# Antibody swaps against a DUF2584 protein

The target is a DUF2584 domain-containing protein from Bacillaceae, possibly one domain of a longer chain.

Target sequence: MTMPLTMEWTITTEGKEKRVQEKENTFTLTLQGYQVFPLEQELHVYRYSQDEHVGKAQVKELHWAKGKTTITYQLISLYSVN

Starting antibody Fv: VH: QVQLQESGPGLVKPSETLSLTCTVSGFSVSKGMWHWVRQAPGKGLEWLGVIHENGKTHYNTPFTSRLTISVDTSKNQFSLKLSSVTAADTAVYYCARIRYLYFDHWGQGTLVTVSS VL: EIVLTQSPDFQSVTPKEKVTITCRASQSIIYDLHWYQQKPDQSPKLLIKHDSKLESGIPSRFSGSGSGTDFTLTINSLEAEDAATYYCQQQDGKAVTFGQGTKLEIK

Predicted starting complex, target first:
Amino acid sequence: MTMPLTMEWTITTEGKEKRVQEKENTFTLTLQGYQVFPLEQELHVYRYSQDEHVGKAQVKELHWAKGKTTITYQLISLYSVN
Amino acid sequence: QVQLQESGPGLVKPSETLSLTCTVSGFSVSKGMWHWVRQAPGKGLEWLGVIHENGKTHYNTPFTSRLTISVDTSKNQFSLKLSSVTAADTAVYYCARIRYLYFDHWGQGTLVTVSS
Amino acid sequence: EIVLTQSPDFQSVTPKEKVTITCRASQSIIYDLHWYQQKPDQSPKLLIKHDSKLESGIPSRFSGSGSGTDFTLTINSLEAEDAATYYCQQQDGKAVTFGQGTKLEIK
């Protein structure tokens, strides 16, 4: 099994994010494949494409299991999506 | 440390344009989410609008035809223009920043009176 | 649009009493609710963030609770300096809204 070689600098949710209850605007998102996200960076969040800018977030946790990547992220800001 | 300071005329005649500037220090205006909030005398806080770091704006519905928020990166400032003012626009005007979906910094506020 | 309705609008209170202020949202809050204190002739000051998290430097007599549509700010032993107006606030994607405010005065 190979390790992920590409760092992701954006989060694309496709509406699949789930709220983590009782944490400060915190969400989980499960993605196919093994992906790497920086944990100390403010990342742009999109719904389906860069035309659907949701806001910015910071990844707090990254978990790899069973061919999937689960990230836990906290919202920093929300944008108006036209 | 981030600081915000409002400036502009304290008196504006009816039907004219109210114009205010917020000077930002300790942080780049191009990197934040910048808001205007006002408060009529004896009344509550009223959100006016935001300019995003990507230059896009969103205004509270009652103000969409009269309000313009803009940024001047060379002076590290953002500005408010409210056209066609009436006495109902008399208020203390605050500039403010949102981060983590709450206002973490406020200016000290400036009173603008709309009077003949 | 989410409307935040605070209760009461005004309350005259005695020092050392417990004070409870409510904020009711017209729809469930998607993103957390925050509380501010505003003293006369001053800018608002953040007290409680994310429903219940005390802001740094705020006395522990202040606490926040609630979820969904019903939120509460509590002052557990009122001090004279707590005479102020209190506001709840939320952001619902594009728009920011405030409650109408709750004014506390000292008897």

The site centres on the target strand from Q74 to Y79, flanked by a loop carrying R19, E24 and N25, the charged residues E42 and K56, and the C-terminal tail. Binder residues are always marked heavy or light, and unmarked residues belong to the target. Numbering runs sequentially along each chain.

All structures and binding effects here are computed, not measured, and may be mistaken. Each step alters the best design so far.

## The polar loop and central strand

Step 1 is light H50I, replacing a CDR-L2 histidine that rests against E24. Upon this swap, the complex is predicted to form far less readily, so histidine stays. The variant cannot be placed reliably on the target, but a purely hydrophobic side chain is plausibly a poor neighbour for glutamate.

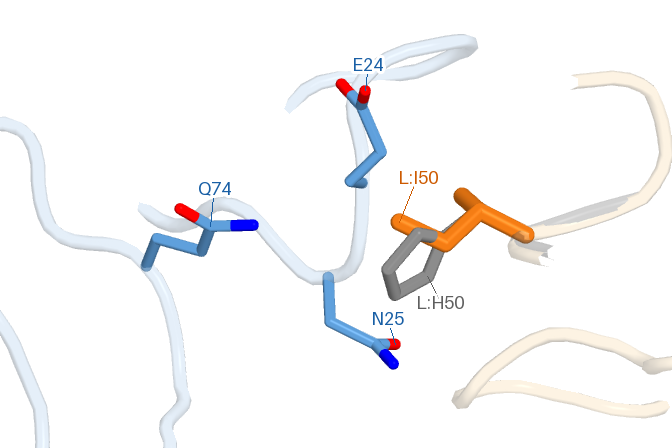
Light H50I overlaid on the earlier pose near E24, N25 and Q74, with the old side chain gray, the new one orange and target residues blue. Here and below, any dashes link polar atoms that lie close in one sampled model; the description keeps to bonds found in a majority of the models.

Step 2, heavy L101I, changes the CDR-H3 leucine lying against S77 and L78. Against the best design so far, it likely loses on binding by a wide margin and is dropped. No dependable structure emerges. Isoleucine branches closer to the backbone than leucine, so shape may matter here as well as hydrophobicity.

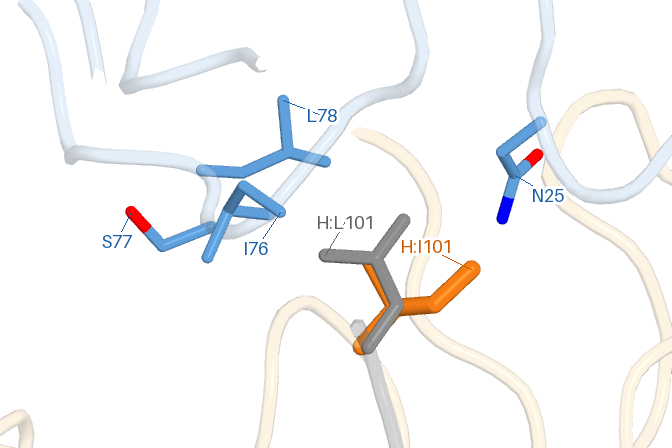
Heavy L101I overlaid on the earlier pose beside I76, S77 and L78.

Step 3 is heavy Y100V. This tyrosine covers Q74 and I76, and its backbone hydrogen-bonds to that of I76. If valine is introduced, binding is predicted to weaken sharply, so tyrosine remains. The new contacts are uncertain, though valine is probably too short to cover the same surface.

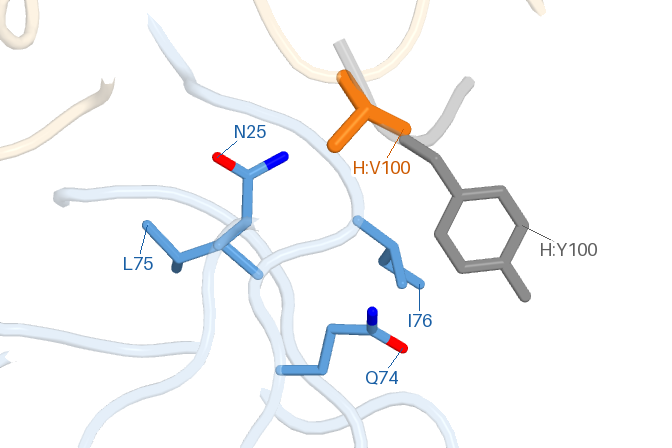
Heavy Y100V with Q74, L75 and I76.

## The end of the strand

Step 4, light G93L, replaces a CDR-L3 glycine that only grazes L78. The swap is expected to raise affinity and is carried forward. Leucine sits against L78 and makes a backbone hydrogen bond to the backbone of V81. Heavy H58 also reaches N82, while heavy M33 loses touch with Y79 and light K94 with S80. The added hydrophobic contact and backbone pairing seem to outweigh those losses.

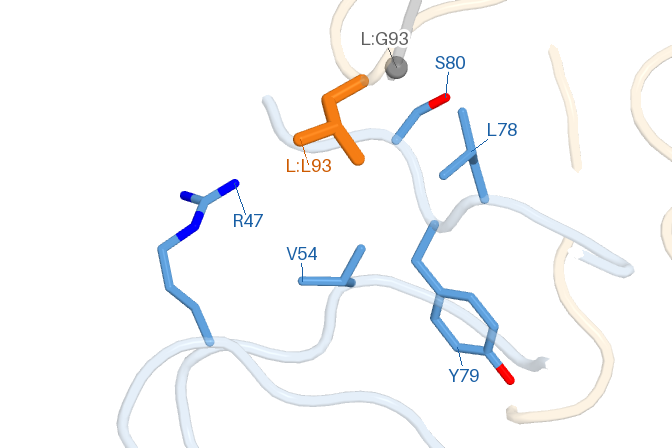
Light G93L with V54, L78, Y79 and S80.

Step 5 is heavy E53D in CDR-H2. The glutamate lies against K56 and Y79, forming a salt bridge with the first and a hydrogen bond with the second. Upon this swap, the modelled complex forms more readily, and aspartate is adopted. It keeps both polar interactions and the Y79 contact, giving up only the packing against K56. The contacts do not explain the gain, although a shorter side chain may cost less flexibility to hold in place.

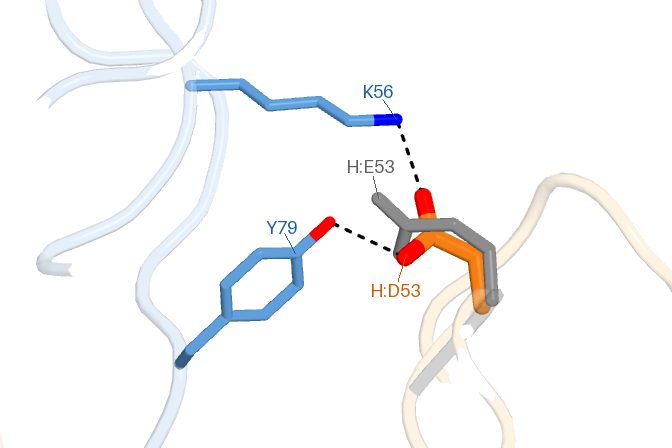
Heavy E53D with K56 and Y79.

## The strand and its charged neighbours

Step 6, heavy L101W, puts a large aromatic in place of the leucine touching S77 and L78. It likely loses heavily on binding to the best design so far, and leucine stays. The model offers no trustworthy arrangement. Together with the isoleucine result, this suggests a space that suits leucine and tolerates neither extra bulk nor different branching.

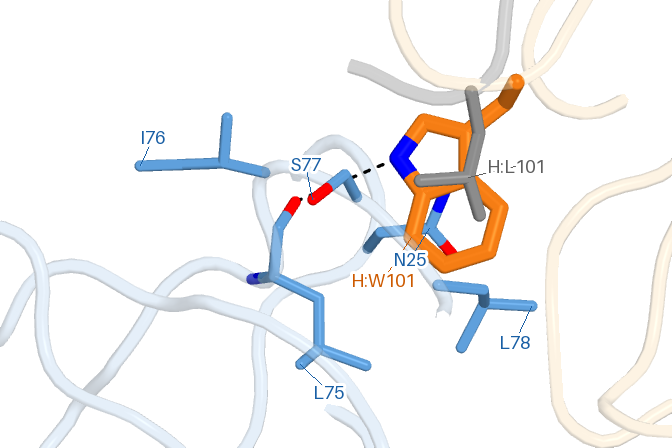
Heavy L101W with N25 and the strand from L75 to L78.

Step 7 is heavy D53N, at the aspartate that pairs with K56 and hydrogen-bonds to Y79. If this amide is introduced, predicted binding weakens greatly, so aspartate is retained. Asparagine keeps the hydrogen bond but loses the salt bridge and the packing against Y79. Since the two side chains are nearly the same size, negative charge is probably the important feature.

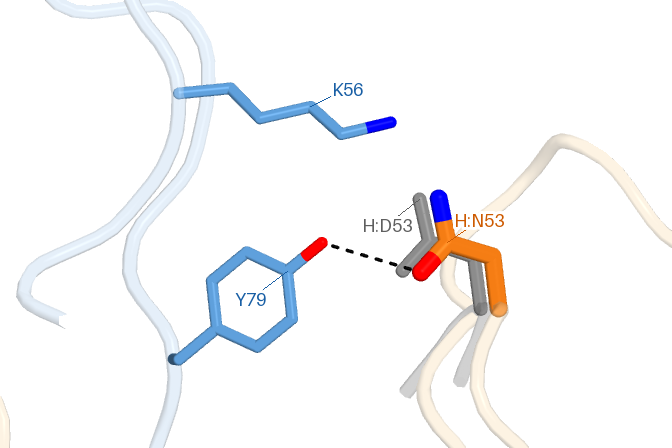
Heavy D53N with K56 and Y79.

Step 8, light H50W, enlarges the ring next to E24. It is expected to lower affinity substantially and is set aside. Tryptophan still meets E24, and heavy L101 picks up L75, but light Y31 parts from N25 and light K53 from E24. The bulk may displace these neighbours, and neither tryptophan nor isoleucine offers histidine's compact polar ring.

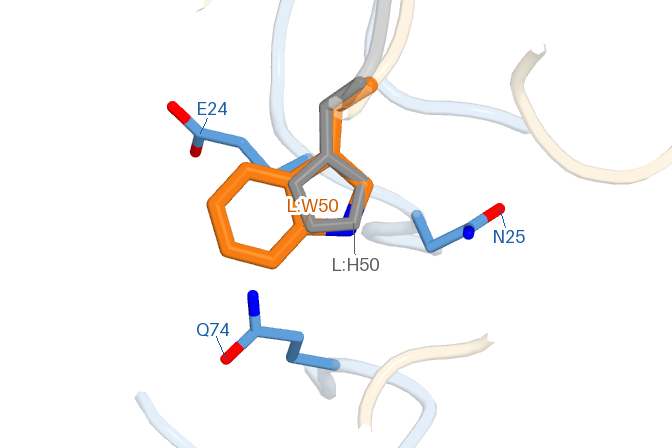
Light H50W with E24, N25 and Q74.

## Y79 and the C-terminal tail

Step 9 is heavy H58N. This CDR-H2 histidine touches S80 and N82 and hydrogen-bonds to the latter. Upon the swap, the complex is predicted to form more readily, and asparagine is carried forward. It lies along S80, V81 and N82, hydrogen-bonding to S80 and the backbone of N82. The backbone of heavy Y59 also gains a hydrogen bond to N82. The smaller side chain probably lets the tail settle closer.

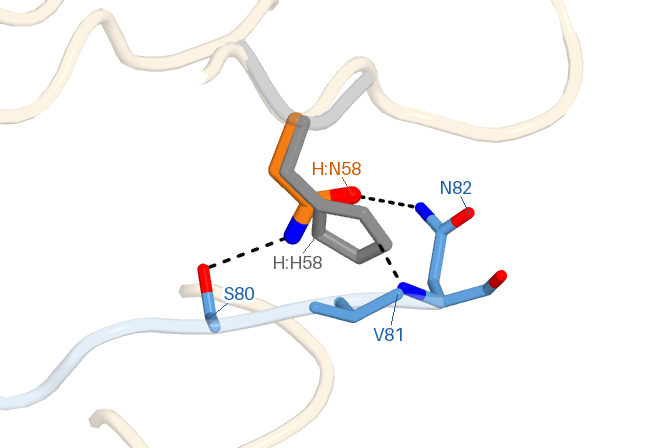
Heavy H58N with S80, V81 and N82.

Step 10, heavy D53L, puts a hydrocarbon where aspartate engages K56 and Y79. Against the best design so far, it likely loses badly on binding and is rejected. Its position on the target is unresolved, but leucine can supply neither the salt bridge nor the side-chain hydrogen bond, which fits a preference for an acid here.

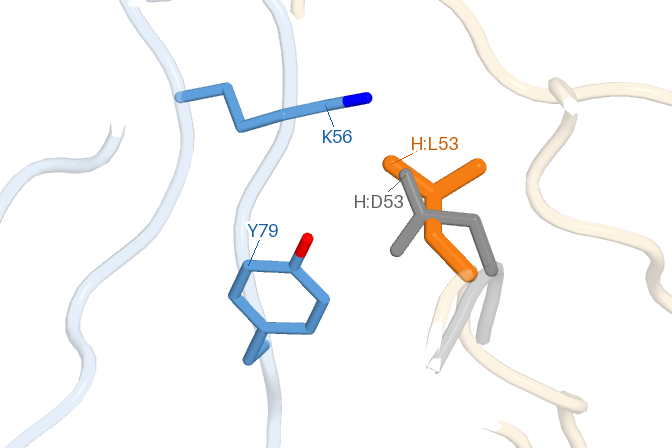
Heavy D53L overlaid on the earlier pose beside K56 and Y79.

Step 11 is light K94F, at a CDR-L3 lysine that now only brushes S80, V81 and N82. If phenylalanine is introduced, binding is expected to weaken, so lysine stays. The ring settles against V81, while heavy N54 loses its contact with Y79. The new hydrophobic contact may not repay that disturbance or the removal of a well-solvated charge.

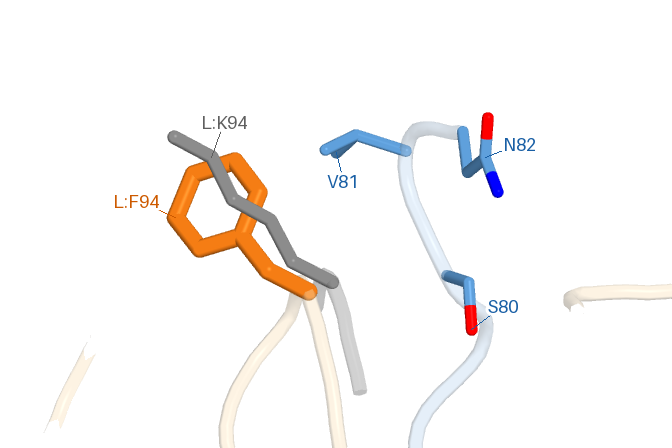
Light K94F with S80, V81 and N82.

Step 12, heavy N54Y, changes that same CDR-H2 asparagine beside Y79. It is expected to lower affinity and is not kept. Tyrosine still touches Y79, but heavy N58 loses its hydrogen bond to the N82 backbone. A larger residue here may shift how the loop meets the tail.

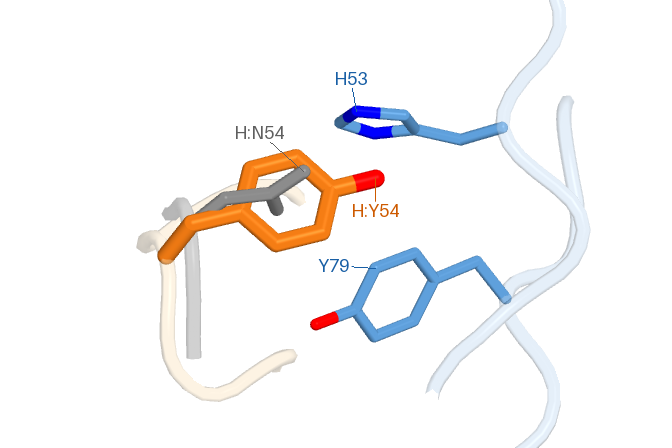
Heavy N54Y with the target's H53 and Y79.

## Around N25 and I76

Step 13 is light D32T in CDR-L1. The aspartate forms a salt bridge with R19 and sits against N25, with hydrogen bonds involving both its own backbone and that of N25. Upon this swap, the modelled complex forms much less readily, so aspartate remains. Threonine still touches and hydrogen-bonds to N25, but the salt bridge and backbone-mediated bonds disappear. Either loss could contribute to the drop.

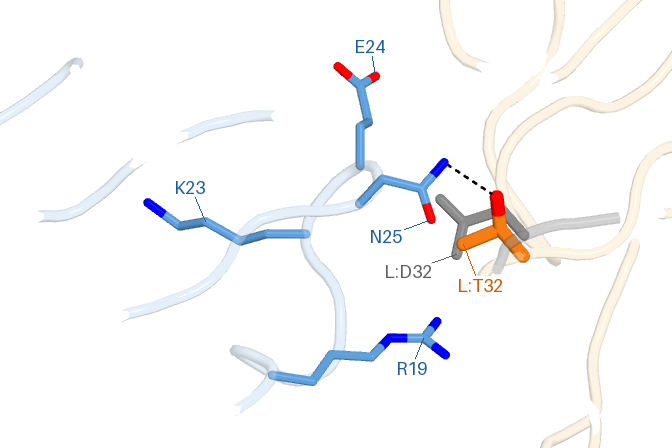
Light D32T with R19, K23, E24 and N25.

Step 14, heavy R99N, replaces a CDR-H3 arginine that forms a salt bridge with E42 and leans on I76. It likely ties on binding with the best design so far, which keeps its arginine. Asparagine loses the bridge and scarcely reaches I76. Perhaps this charge pair earns little more than it costs to strip water from its partners.

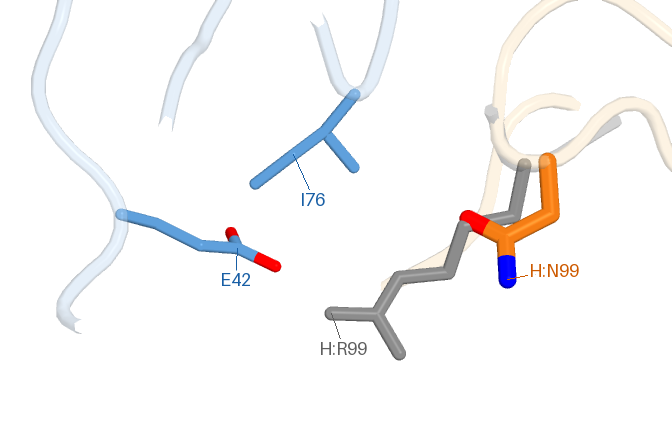
Heavy R99N with E42 and I76.

Step 15 is heavy Y100M, exchanging the ring over Q74 and I76 for a flexible chain. If methionine is introduced, predicted binding weakens markedly, and the swap is discarded. Methionine keeps both contacts and the backbone pairing with I76, and its backbone gains a hydrogen bond to N25. Light I30 reaches F27, but light Y31 loses its N25 contact and light D32 its backbone bond to N25. The tyrosine ring may therefore help keep N25 positioned against the light chain.

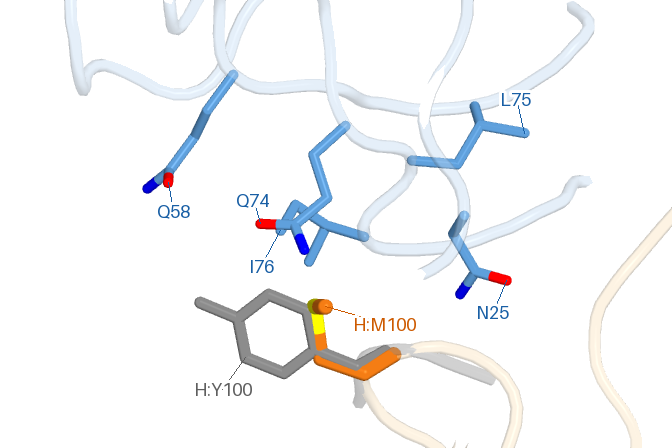
Heavy Y100M with N25, Q74 and I76.

Step 16, heavy Y100S, trades the same tyrosine on Q74 and I76 for a small polar residue. It is expected to lower affinity greatly, so tyrosine stays. The serine backbone bonds to I76 and N25, but the packing against Q74 and I76 is gone, and light Y31 again loses N25. Alongside valine and methionine, this suggests that the broad ring supplies a fit that backbone bonds cannot replace.

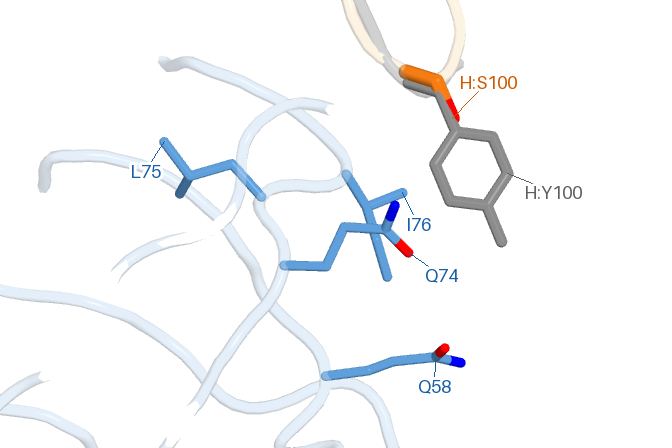
Heavy Y100S with Q58, Q74, L75 and I76.

## The whole interface

The best design overall combines light G93L with heavy E53D/H58N and is predicted to bind far better than the start.

Its sequence: VH: QVQLQESGPGLVKPSETLSLTCTVSGFSVSKGMWHWVRQAPGKGLEWLGVIHDNGKTNYNTPFTSRLTISVDTSKNQFSLKLSSVTAADTAVYYCARIRYLYFDHWGQGTLVTVSS VL: EIVLTQSPDFQSVTPKEKVTITCRASQSIIYDLHWYQQKPDQSPKLLIKHDSKLESGIPSRFSGSGSGTDFTLTINSLEAEDAATYYCQQQDLKAVTFGQGTKLEIK

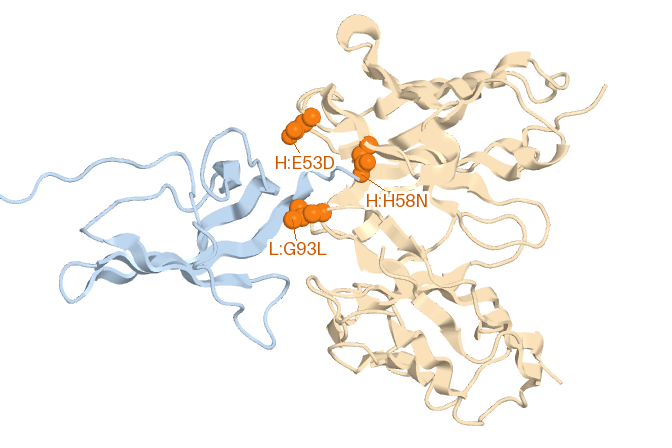
The final complex, with the target pale blue, the binder pale orange and side chains that differ from the start as orange spheres.

Along the central strand, the predictions favor closely fitted side chains: tyrosine at heavy 100 over Q74 and I76, leucine at heavy 101 against S77 and L78, and leucine at light 93 covering L78 while pairing with the V81 backbone. On either side they favor short acids, with heavy D53 facing K56 and Y79, and light D32 facing R19 and N25. Compact polar residues suit the edges: light H50 by E24, heavy N54 by Y79 and heavy N58 along the tail.

The predictions argue against neutralizing either aspartate, reshaping heavy Y100 or L101, making light 50 hydrophobic, or adding large aromatics at light 94 or heavy 54. Salt bridges appear to differ in value: swaps that remove those to K56 and R19 cost much predicted affinity, whereas the one from heavy R99 to E42 seems dispensable.